# Fitting a helical minibinder to the phosphatase YwlE

A surface that mixes greasy side chains with hydroxyls and charges poses an awkward problem: a binder has to cover the nonpolar parts without stranding polar groups away from water. The site here, on the low molecular weight protein-tyrosine-phosphatase YwlE from Eubacteriales, was of that kind, with a helix bearing methionine and phenylalanines beside loops rich in serine and threonine.

Target sequence: MMQKDNRTIAFVCTGNTCRSPMAEAIFNDMAEKNGVCVRAESFGIATSTGLPVSENSVIACKEIGIDLSGKASTAVADAGIEKYEKFYCMSQSHAKMLIQFFLVQPEKIAVLGISDPYGGDIEVYRHCRDEIVNSVKEILKAYEN

Starting 70-residue minibinder: GLREFYREVKESARKLFNSPLVKNRDDFRELFVPLVKRFYKMVKEEGLGISHEQKDNVMLDIYEEFAPLL

In silico complex, binder last:
């Protein structure tokens, strides 16, 4: 058995109000259901801590049984980024900013390529949620033995 | 929109680069990060109509212009 400790990964976007909160919650739900002892958090590269998650993200996740209605954003300065073993960025620019501004090792970063739903209607957020579900399934394969 | 944003970010980065508080690349990086947050807040409040990716690329491009000179 691998040493048990605080294995934590991060999902990253700009605001931490639309995409990465959904990814965090979806990962944690599926990891728990599959017995994977890894926890996800999320943060935003250029945001304030404590902002509410988008209503459409809450709705989209509720449709698949995941409750985001109390979730708030976390700024990168408050995230404690040294603890994360892996960063899953929604876009390439997020990955580049982690490397250049926060000196995260490129080996710790993956880019998911999740479409930005900001400003879109619920259908756009549902598509985004489905993209995230598929990406999380792929990520979980790396943690299953 | 985007041209004005680029100009303002570059001007602020130049002032930072020339600041006596910036003696090396690490100083510049640490002081550039709060600048990113400040400009992103400005874009949101003023409704400049530029995408998240556009402003990310501006910040990255301007950082890469100055940081290697240190």
């Amino acid at each position: 058995m691998m040493q048990k400790d605080n294995r934590t990964i991060a999902f990253v976007c700009t605001g931490n109000t639309c995409r990465s909160p959904m990814a965090e919650a979806i990962f944690n739900d599926m990891a728990e259901k599959n017995g994977v002892c890894v926890r996800a958090e999320s943060f935003g590269i250029a945001t304030s801590t404590g902002l509410p998650v988008s209503e459409n993200s809450v709705i989209a996740c509720k449709e698949i049984g995941i409750d985001l209605s109390g979730k708030a954003s976390t700024a990168v300065a408050d995230a404690g980024i040294e603890k994360y073993e892996k960063f899953y960025c929604m876009s390439q620019s997020h990955a580049k900013m982690l490397i250049q501004f926060f000196l995260v090792q490129p080996e710790k970063i993956a880019v998911l390529g999740i479409s930005d739903p900001y400003g879109g209607d619920i259908e756009v957020y549902r598509h985004c949620r489905d993209e995230i579900v598929n990406s999380v399934k792929e990520i979980l394969k790396a943690y299953e033995n | 929109g985007l041209r004005e944003f680029y100009r303002e970010v570059k001007e602020s980065a130049r002032k930072l680069f020339n600041s006596p508080l910036v003696k090396n690349r690490d100083d510049f990086r640490e002081l550039f990060v709060p600048l990113v947050k400040r400009f992103y807040k400005m874009v949101k409040e003023e409704g400049l109509g530029i995408s998240h990716e556009q402003k990310d690329n501006v910040m990255l491009d301007i950082y890469e212009e100055f940081a290697p000179l240190l």

All structures and binding outcomes described here were computed, and none came from an experiment.

In the starting model, the binder's second helix laid Arg29, Phe32, Val33 and Val36 against target Phe101, while Tyr40 reached target Thr14 and Ala46. Its third helix brought Asp56, Leu60, Tyr63 and Glu64 to the target's stretch from Ser93 to Phe101. Each round made one change to the template, meaning the best design up to that point.

## Round 1: R29K

With R29K, the complex was predicted to form far less readily. Binder Arg29 had hydrogen-bonded to the backbone of target Phe101 and lain against Phe101 and Leu103, whereas the lysine variant could not be placed reliably. Lysine keeps the charge, so arginine's reach and flat guanidinium group probably mattered.

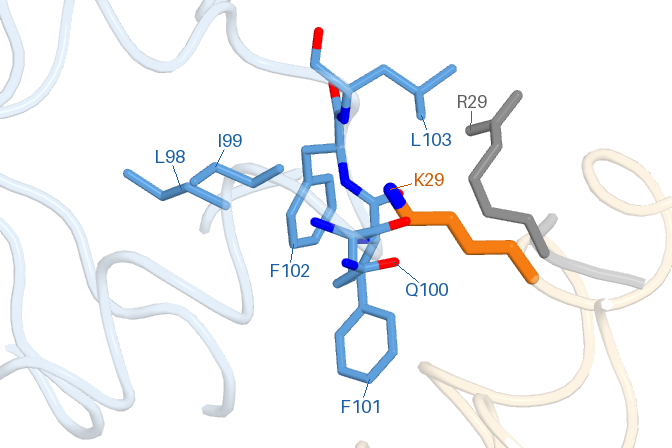
R29K overlaid on the template's pose, with the old side chain gray, the new one orange and target residues, including Phe101 and Leu103, blue. Dashes in these pictures mark polar contacts in a single prediction; some don't hold up in repeat predictions, and the text doesn't count them.

## Round 2: V36A

I'd call V36A a loser for predicted binding. Binder Val36 had touched target Phe101, and alanine left no trustworthy pose. Trimming the side chain may have opened a gap beside the ring.

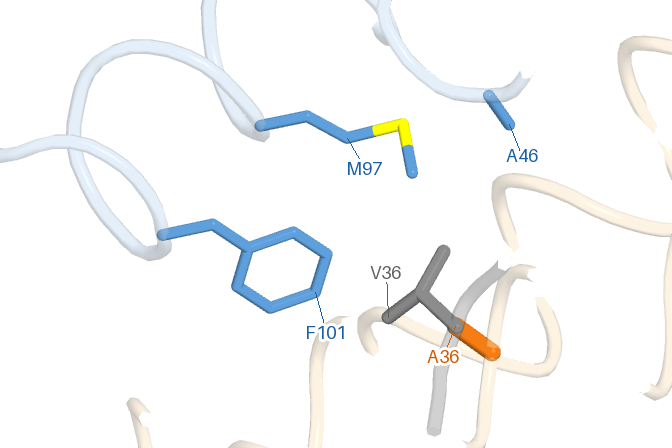
V36A with target Ala46, Met97 and Phe101.

## Round 3: F32V

For F32V, computed affinity fell far below the template's. Binder Phe32 had rested on target Phe101, and the variant's placement was uncertain. Valine was presumably too short to replace a contact between aromatic rings.

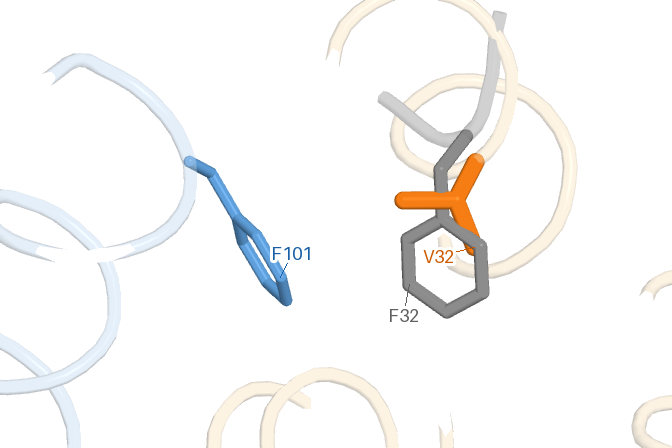
F32V overlaid on the template's pose, with target Phe101.

## Round 4: E30K

Once the binder carried E30K, the complex was expected to form more readily, and this became the template. Neither glutamate nor lysine at this second-helix position made a lasting target contact. Elsewhere, binder Lys37 gained contact with target Ser48, and binder Leu60 lost target Gln100. A longer-range electrostatic effect is possible, but the contacts did not explain the gain.

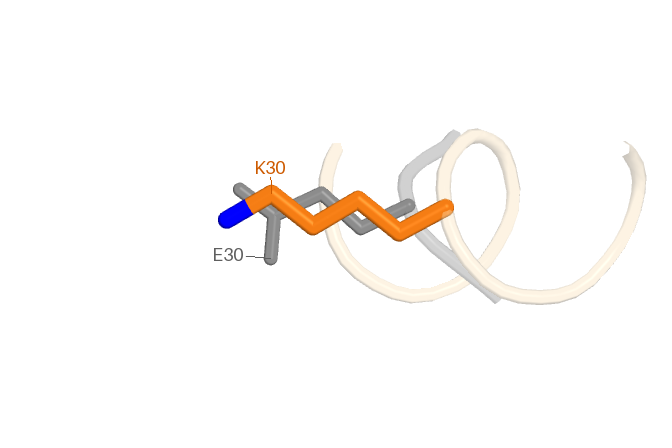
E30K, with no target residue near enough to draw.

## Round 5: E64R

E64R was a heavy loser for modelled binding. Binder Glu64 had hydrogen-bonded to target Gln100, and the arginine variant had no dependable pose. Losing that bond or accommodating the bulky guanidinium may have been costly in this template.

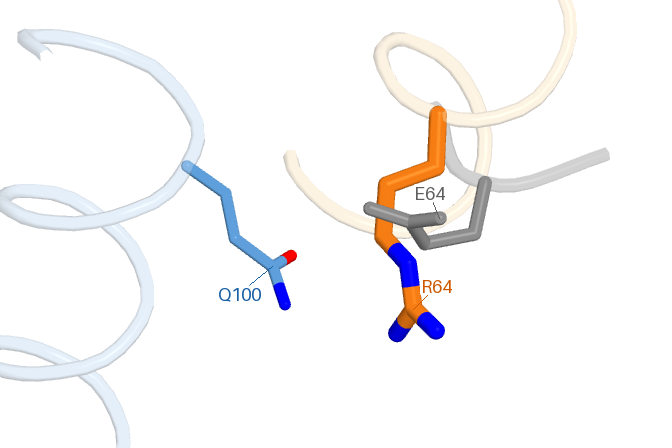
E64R with target Gln100.

## Round 6: R29W

Variant R29W had much lower predicted affinity than the template. It could not be positioned with confidence, whereas arginine had engaged target Phe101 and Leu103. With lysine also failing, neither bulk nor charge alone seemed to replace arginine's hydrogen bond to the backbone.

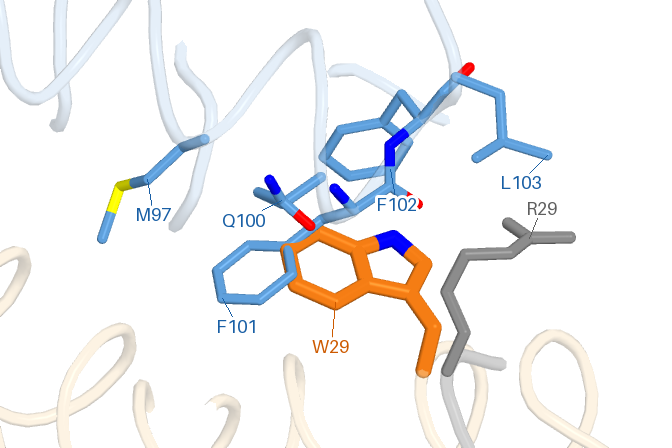
R29W overlaid on the template's pose, with target Phe101, Phe102 and Leu103.

## Round 7: D56N

After D56N, the modelled complex formed more readily, and the change was kept. Binder Asn56, like the aspartate, hydrogen-bonded to target Ser93 and sat against Ser93 and Met97. A neutral amide probably cost less to bury beside methionine than a carboxylate. Nearby, binder Glu53 gained a hydrogen bond to target Ser91, binder Leu60 regained target Gln100, and binder His52 lost its hold on target Asp116.

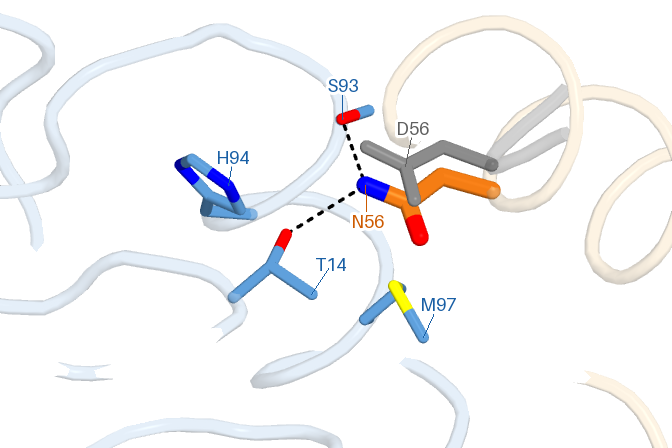
D56N with target Thr14, Ser93, His94 and Met97.

## Round 8: H52D

I'd call H52D a predicted winner, and it joined the template. Binder His52 had leaned on target Thr14. Aspartate hydrogen-bonded to target Thr14 and His94 and formed a salt bridge with Arg19. Those interactions apparently outweighed its closeness to the negative target Asp116 and the loss of binder Val36's contact with target Phe101.

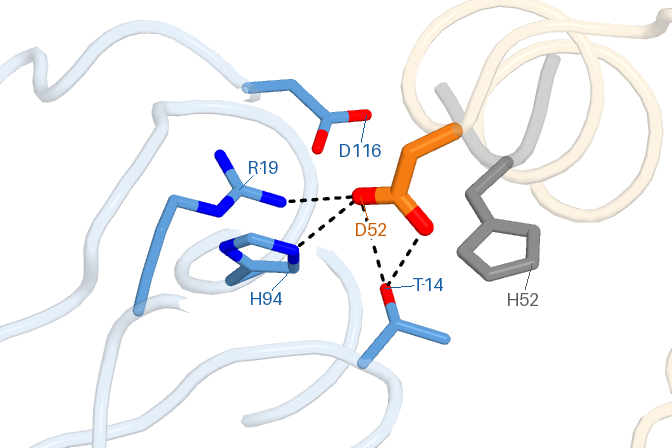
H52D with target Thr14, Arg19, His94 and Asp116.

## Round 9: N56E

With N56E, computed affinity dropped sharply. Glutamate kept asparagine's hydrogen bonds to target Thr14 and Ser93, along with its packing. However, binder Asp52 lost its bond to target His94, and binder Glu53 its bonds to target Ser91 and Ser93, although binder Glu64 gained a bond to target Gln100. The longer, charged side chain likely disturbed its acidic neighbours.

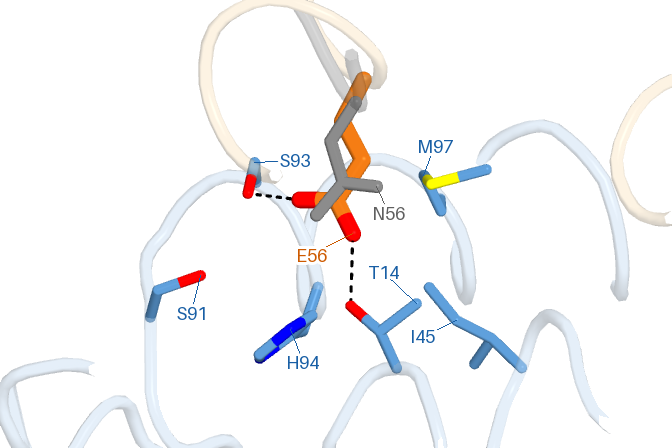
N56E with target Thr14, Ser91, Ser93, His94 and Met97.

## Round 10: E53M

Given E53M, the binder was predicted to associate far less readily. Binder Glu53 had hydrogen-bonded to target Ser91 and Ser93, and methionine yielded no convincing pose. A thioether accepts hydrogen bonds poorly, which plausibly explains the loss.

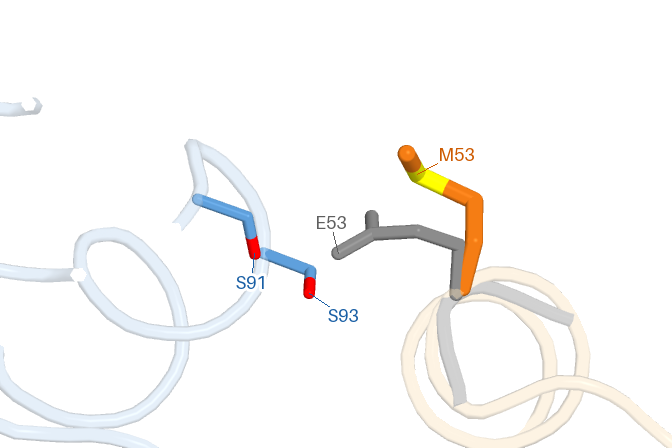
E53M overlaid on the template's pose, with target Ser91 and Ser93.

## Round 11: L60A

L60A counted as a big loser for predicted binding. Binder Leu60 had nestled among target Ser93, Lys96, Met97, Gln100 and Phe101, and without it the binding geometry was uncertain. Alanine probably left a hollow in the middle of the interface.

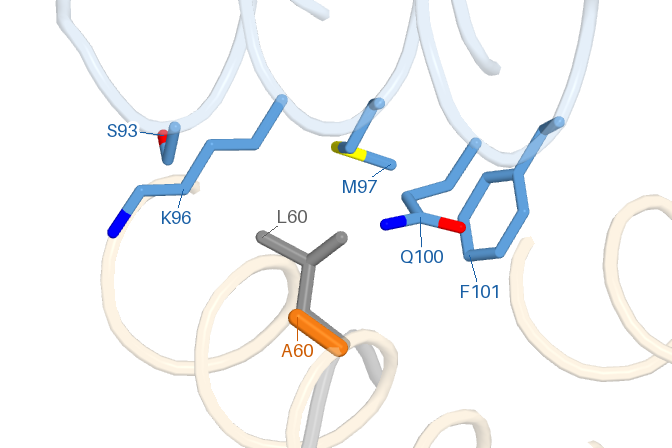
L60A overlaid on the template's pose, with target Ser93, Lys96, Met97, Gln100 and Phe101.

## Round 12: F32S

Variant F32S fell far short of the template in modelled affinity. Serine removed the ring that had met target Phe101 and, like valine, gave no reliable pose. Small side chains, polar or greasy, appeared inadequate here.

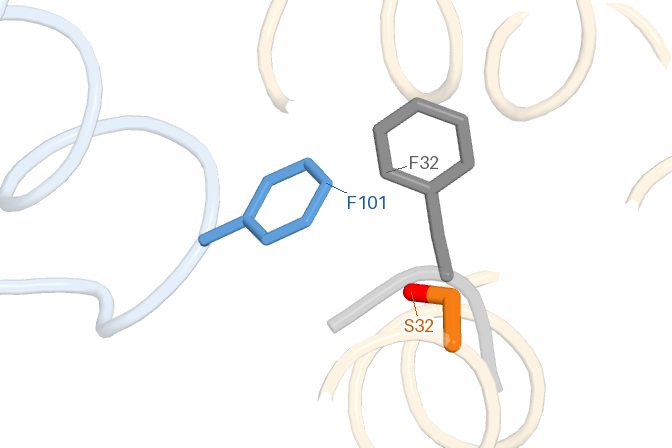
F32S with target Phe101.

## Round 13: K55F

With K55F, the complex was predicted to form more readily, and the change was carried forward. Binder Lys55 had only grazed target Thr14, whereas phenylalanine settled against Thr14 and Ala46. Binder Tyr40 extended onto target Gly15 and Thr47, and binder Val36 recovered target Phe101. Binder Asp52 gave up its bonds to target Thr14, Arg19 and His94, which suggests that better packing more than repaid those polar interactions.

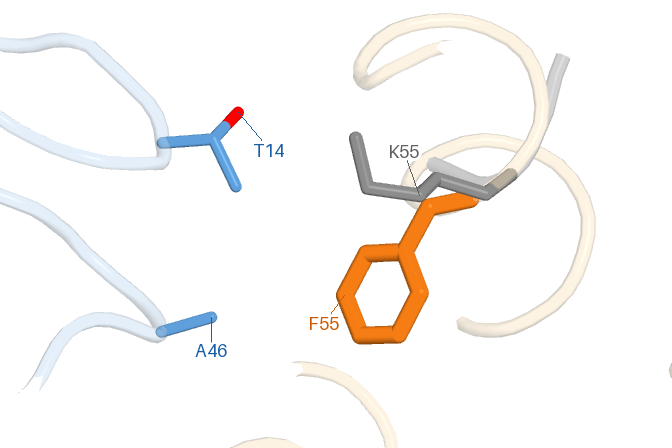
K55F with target Thr14 and Ala46.

## Round 14: K37M

I'd call K37M neutral for predicted binding, so the template kept lysine. Binder residue 37 exchanged a contact with target Ser48 for one with Ala46, apparently an even trade.

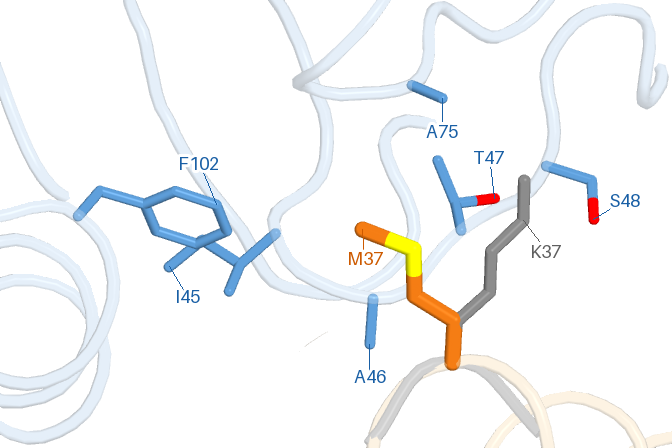
K37M with target Ala46, Thr47 and Ser48.

## Round 15: V36Y

For V36Y, computed affinity decreased greatly. Tyrosine reached target Ile45, Ala46 and Met97 as well as valine's partner, Phe101. But binder Phe55 lost target Ala46, binder Met59 lost target Phe101, and binder Lys37 shifted from target Ser48 to Ala46. The ring seemed to crowd its neighbours, where alanine had been too small.

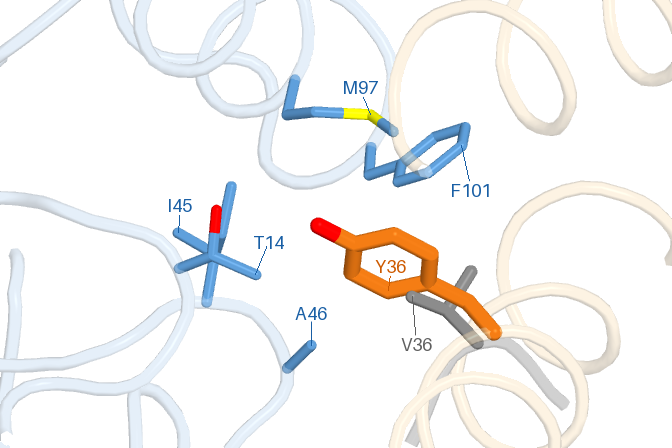
V36Y with target Ile45, Ala46, Met97 and Phe101.

## Round 16: N56S

After N56S, the complex was expected to form much less readily. Serine kept the hydrogen bond to target Thr14 but lost Ser93 and Met97, and binder Met59 left target Phe101. New contacts did not compensate: binder Ser51 met target Tyr118, and binder Glu53 paired with target Arg19 while nearing Asp116. Serine was probably too short to span this spot.

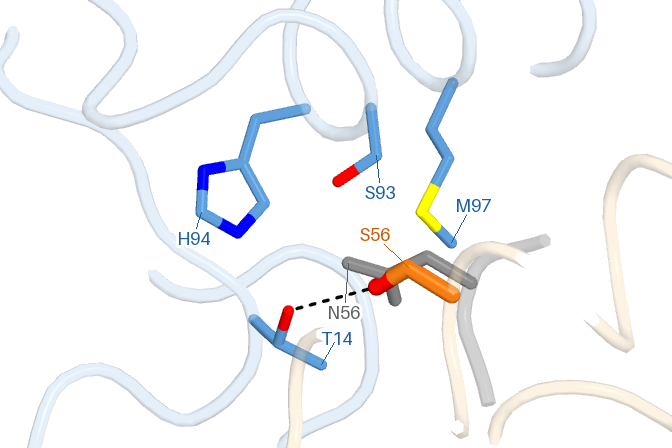
N56S with target Thr14, Ser93, His94 and Met97.

## Round 17: V33A

V33A came out neutral for modelled binding and was not adopted. Binder Val33 had touched target Phe101 and Phe102, and alanine retained only Phe102. This position's share of Phe101 therefore looked dispensable.

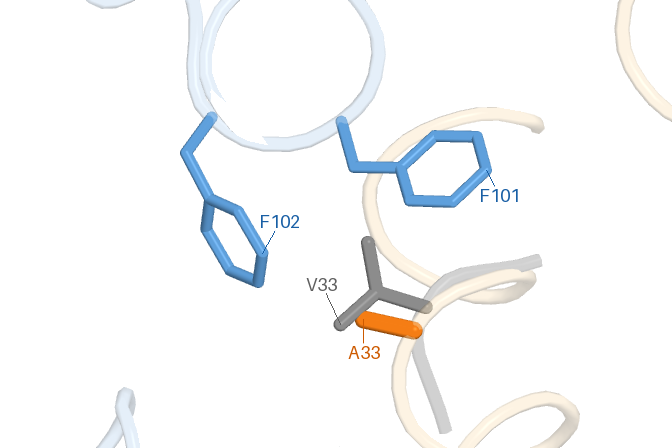
V33A with target Phe101 and Phe102.

## Round 18: F55Y

Variant F55Y roughly matched the template in predicted affinity, and phenylalanine stayed. Either ring covered target Thr14 and Ala46, and with tyrosine, binder Val36 also reached Ala46. The hydroxyl seemed to add little.

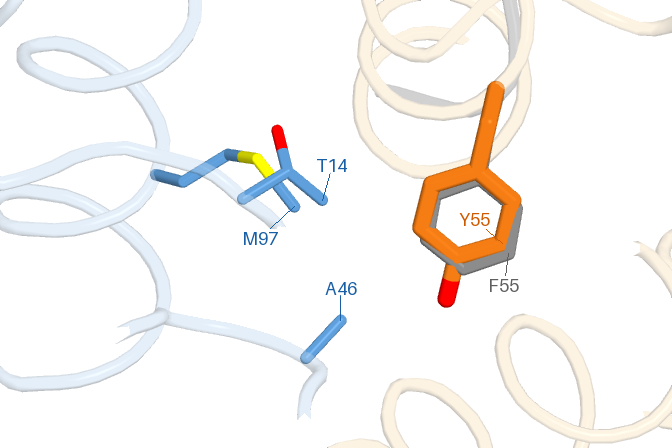
F55Y with target Thr14, Ala46 and Met97.

## Round 19: E64K

With E64K, the complex was predicted to form about as readily, leaving the template unchanged. By now binder Glu64 only brushed target Gln100, and lysine made no persistent contact. Positive charge alone therefore seems a poor explanation for E64R, which was tried while the hydrogen bond to Gln100 was still present.

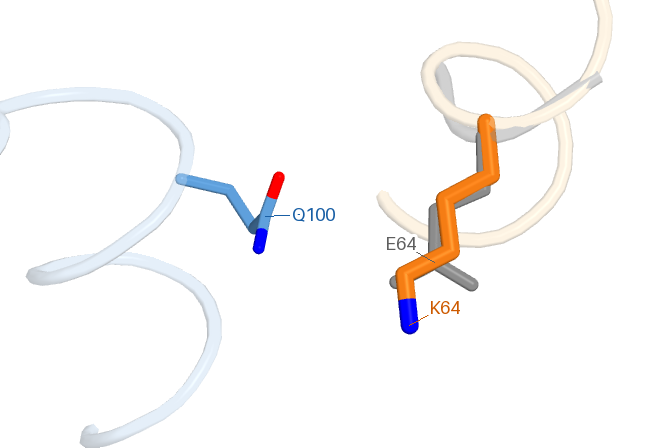
E64K with target Gln100.

## What this target wants from a binder

The best design carried E30K/H52D/K55F/D56N. It was predicted to bind far better than the start, with a confidently modelled interface.

Final sequence: GLREFYREVKESARKLFNSPLVKNRDDFRKLFVPLVKRFYKMVKEEGLGISDEQFNNVMLDIYEEFAPLL

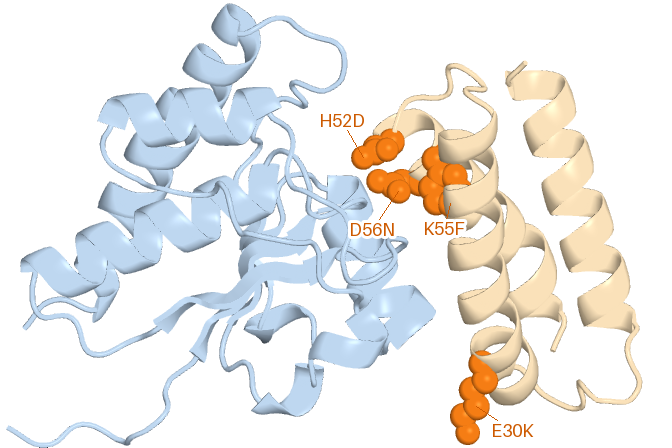
The final complex, with the target pale blue, the binder pale orange and the side chains changed by E30K/H52D/K55F/D56N as orange spheres.

The predictions favored a close-fitting collar around target Phe101: binder Arg29 to bond with its backbone, a large ring at 32, a medium nonpolar side chain at 36 and leucine at 60. Binder Met59 and Tyr63 completed the collar but were never varied.

At the polar end, they favored asparagine at binder position 56 between target Thr14, Ser93 and Met97, glutamate at 53 for target Ser91 and Ser93, and an aromatic ring at 55, joining binder Tyr40 over target Thr14 and Ala46. Binder Asp52 helped when introduced, though its polar bonds did not persist, and Lys30 helped without steady contact.

Binder positions 33 and 37 tolerated the changes tried, and 64 tolerated lysine in the final template, though arginine fared badly earlier. The predictions argued against replacing Arg29, shrinking Phe32, Val36 or Leu60, forcing a ring into 36, making 53 nonpolar, or putting a shorter or acidic side chain at 56.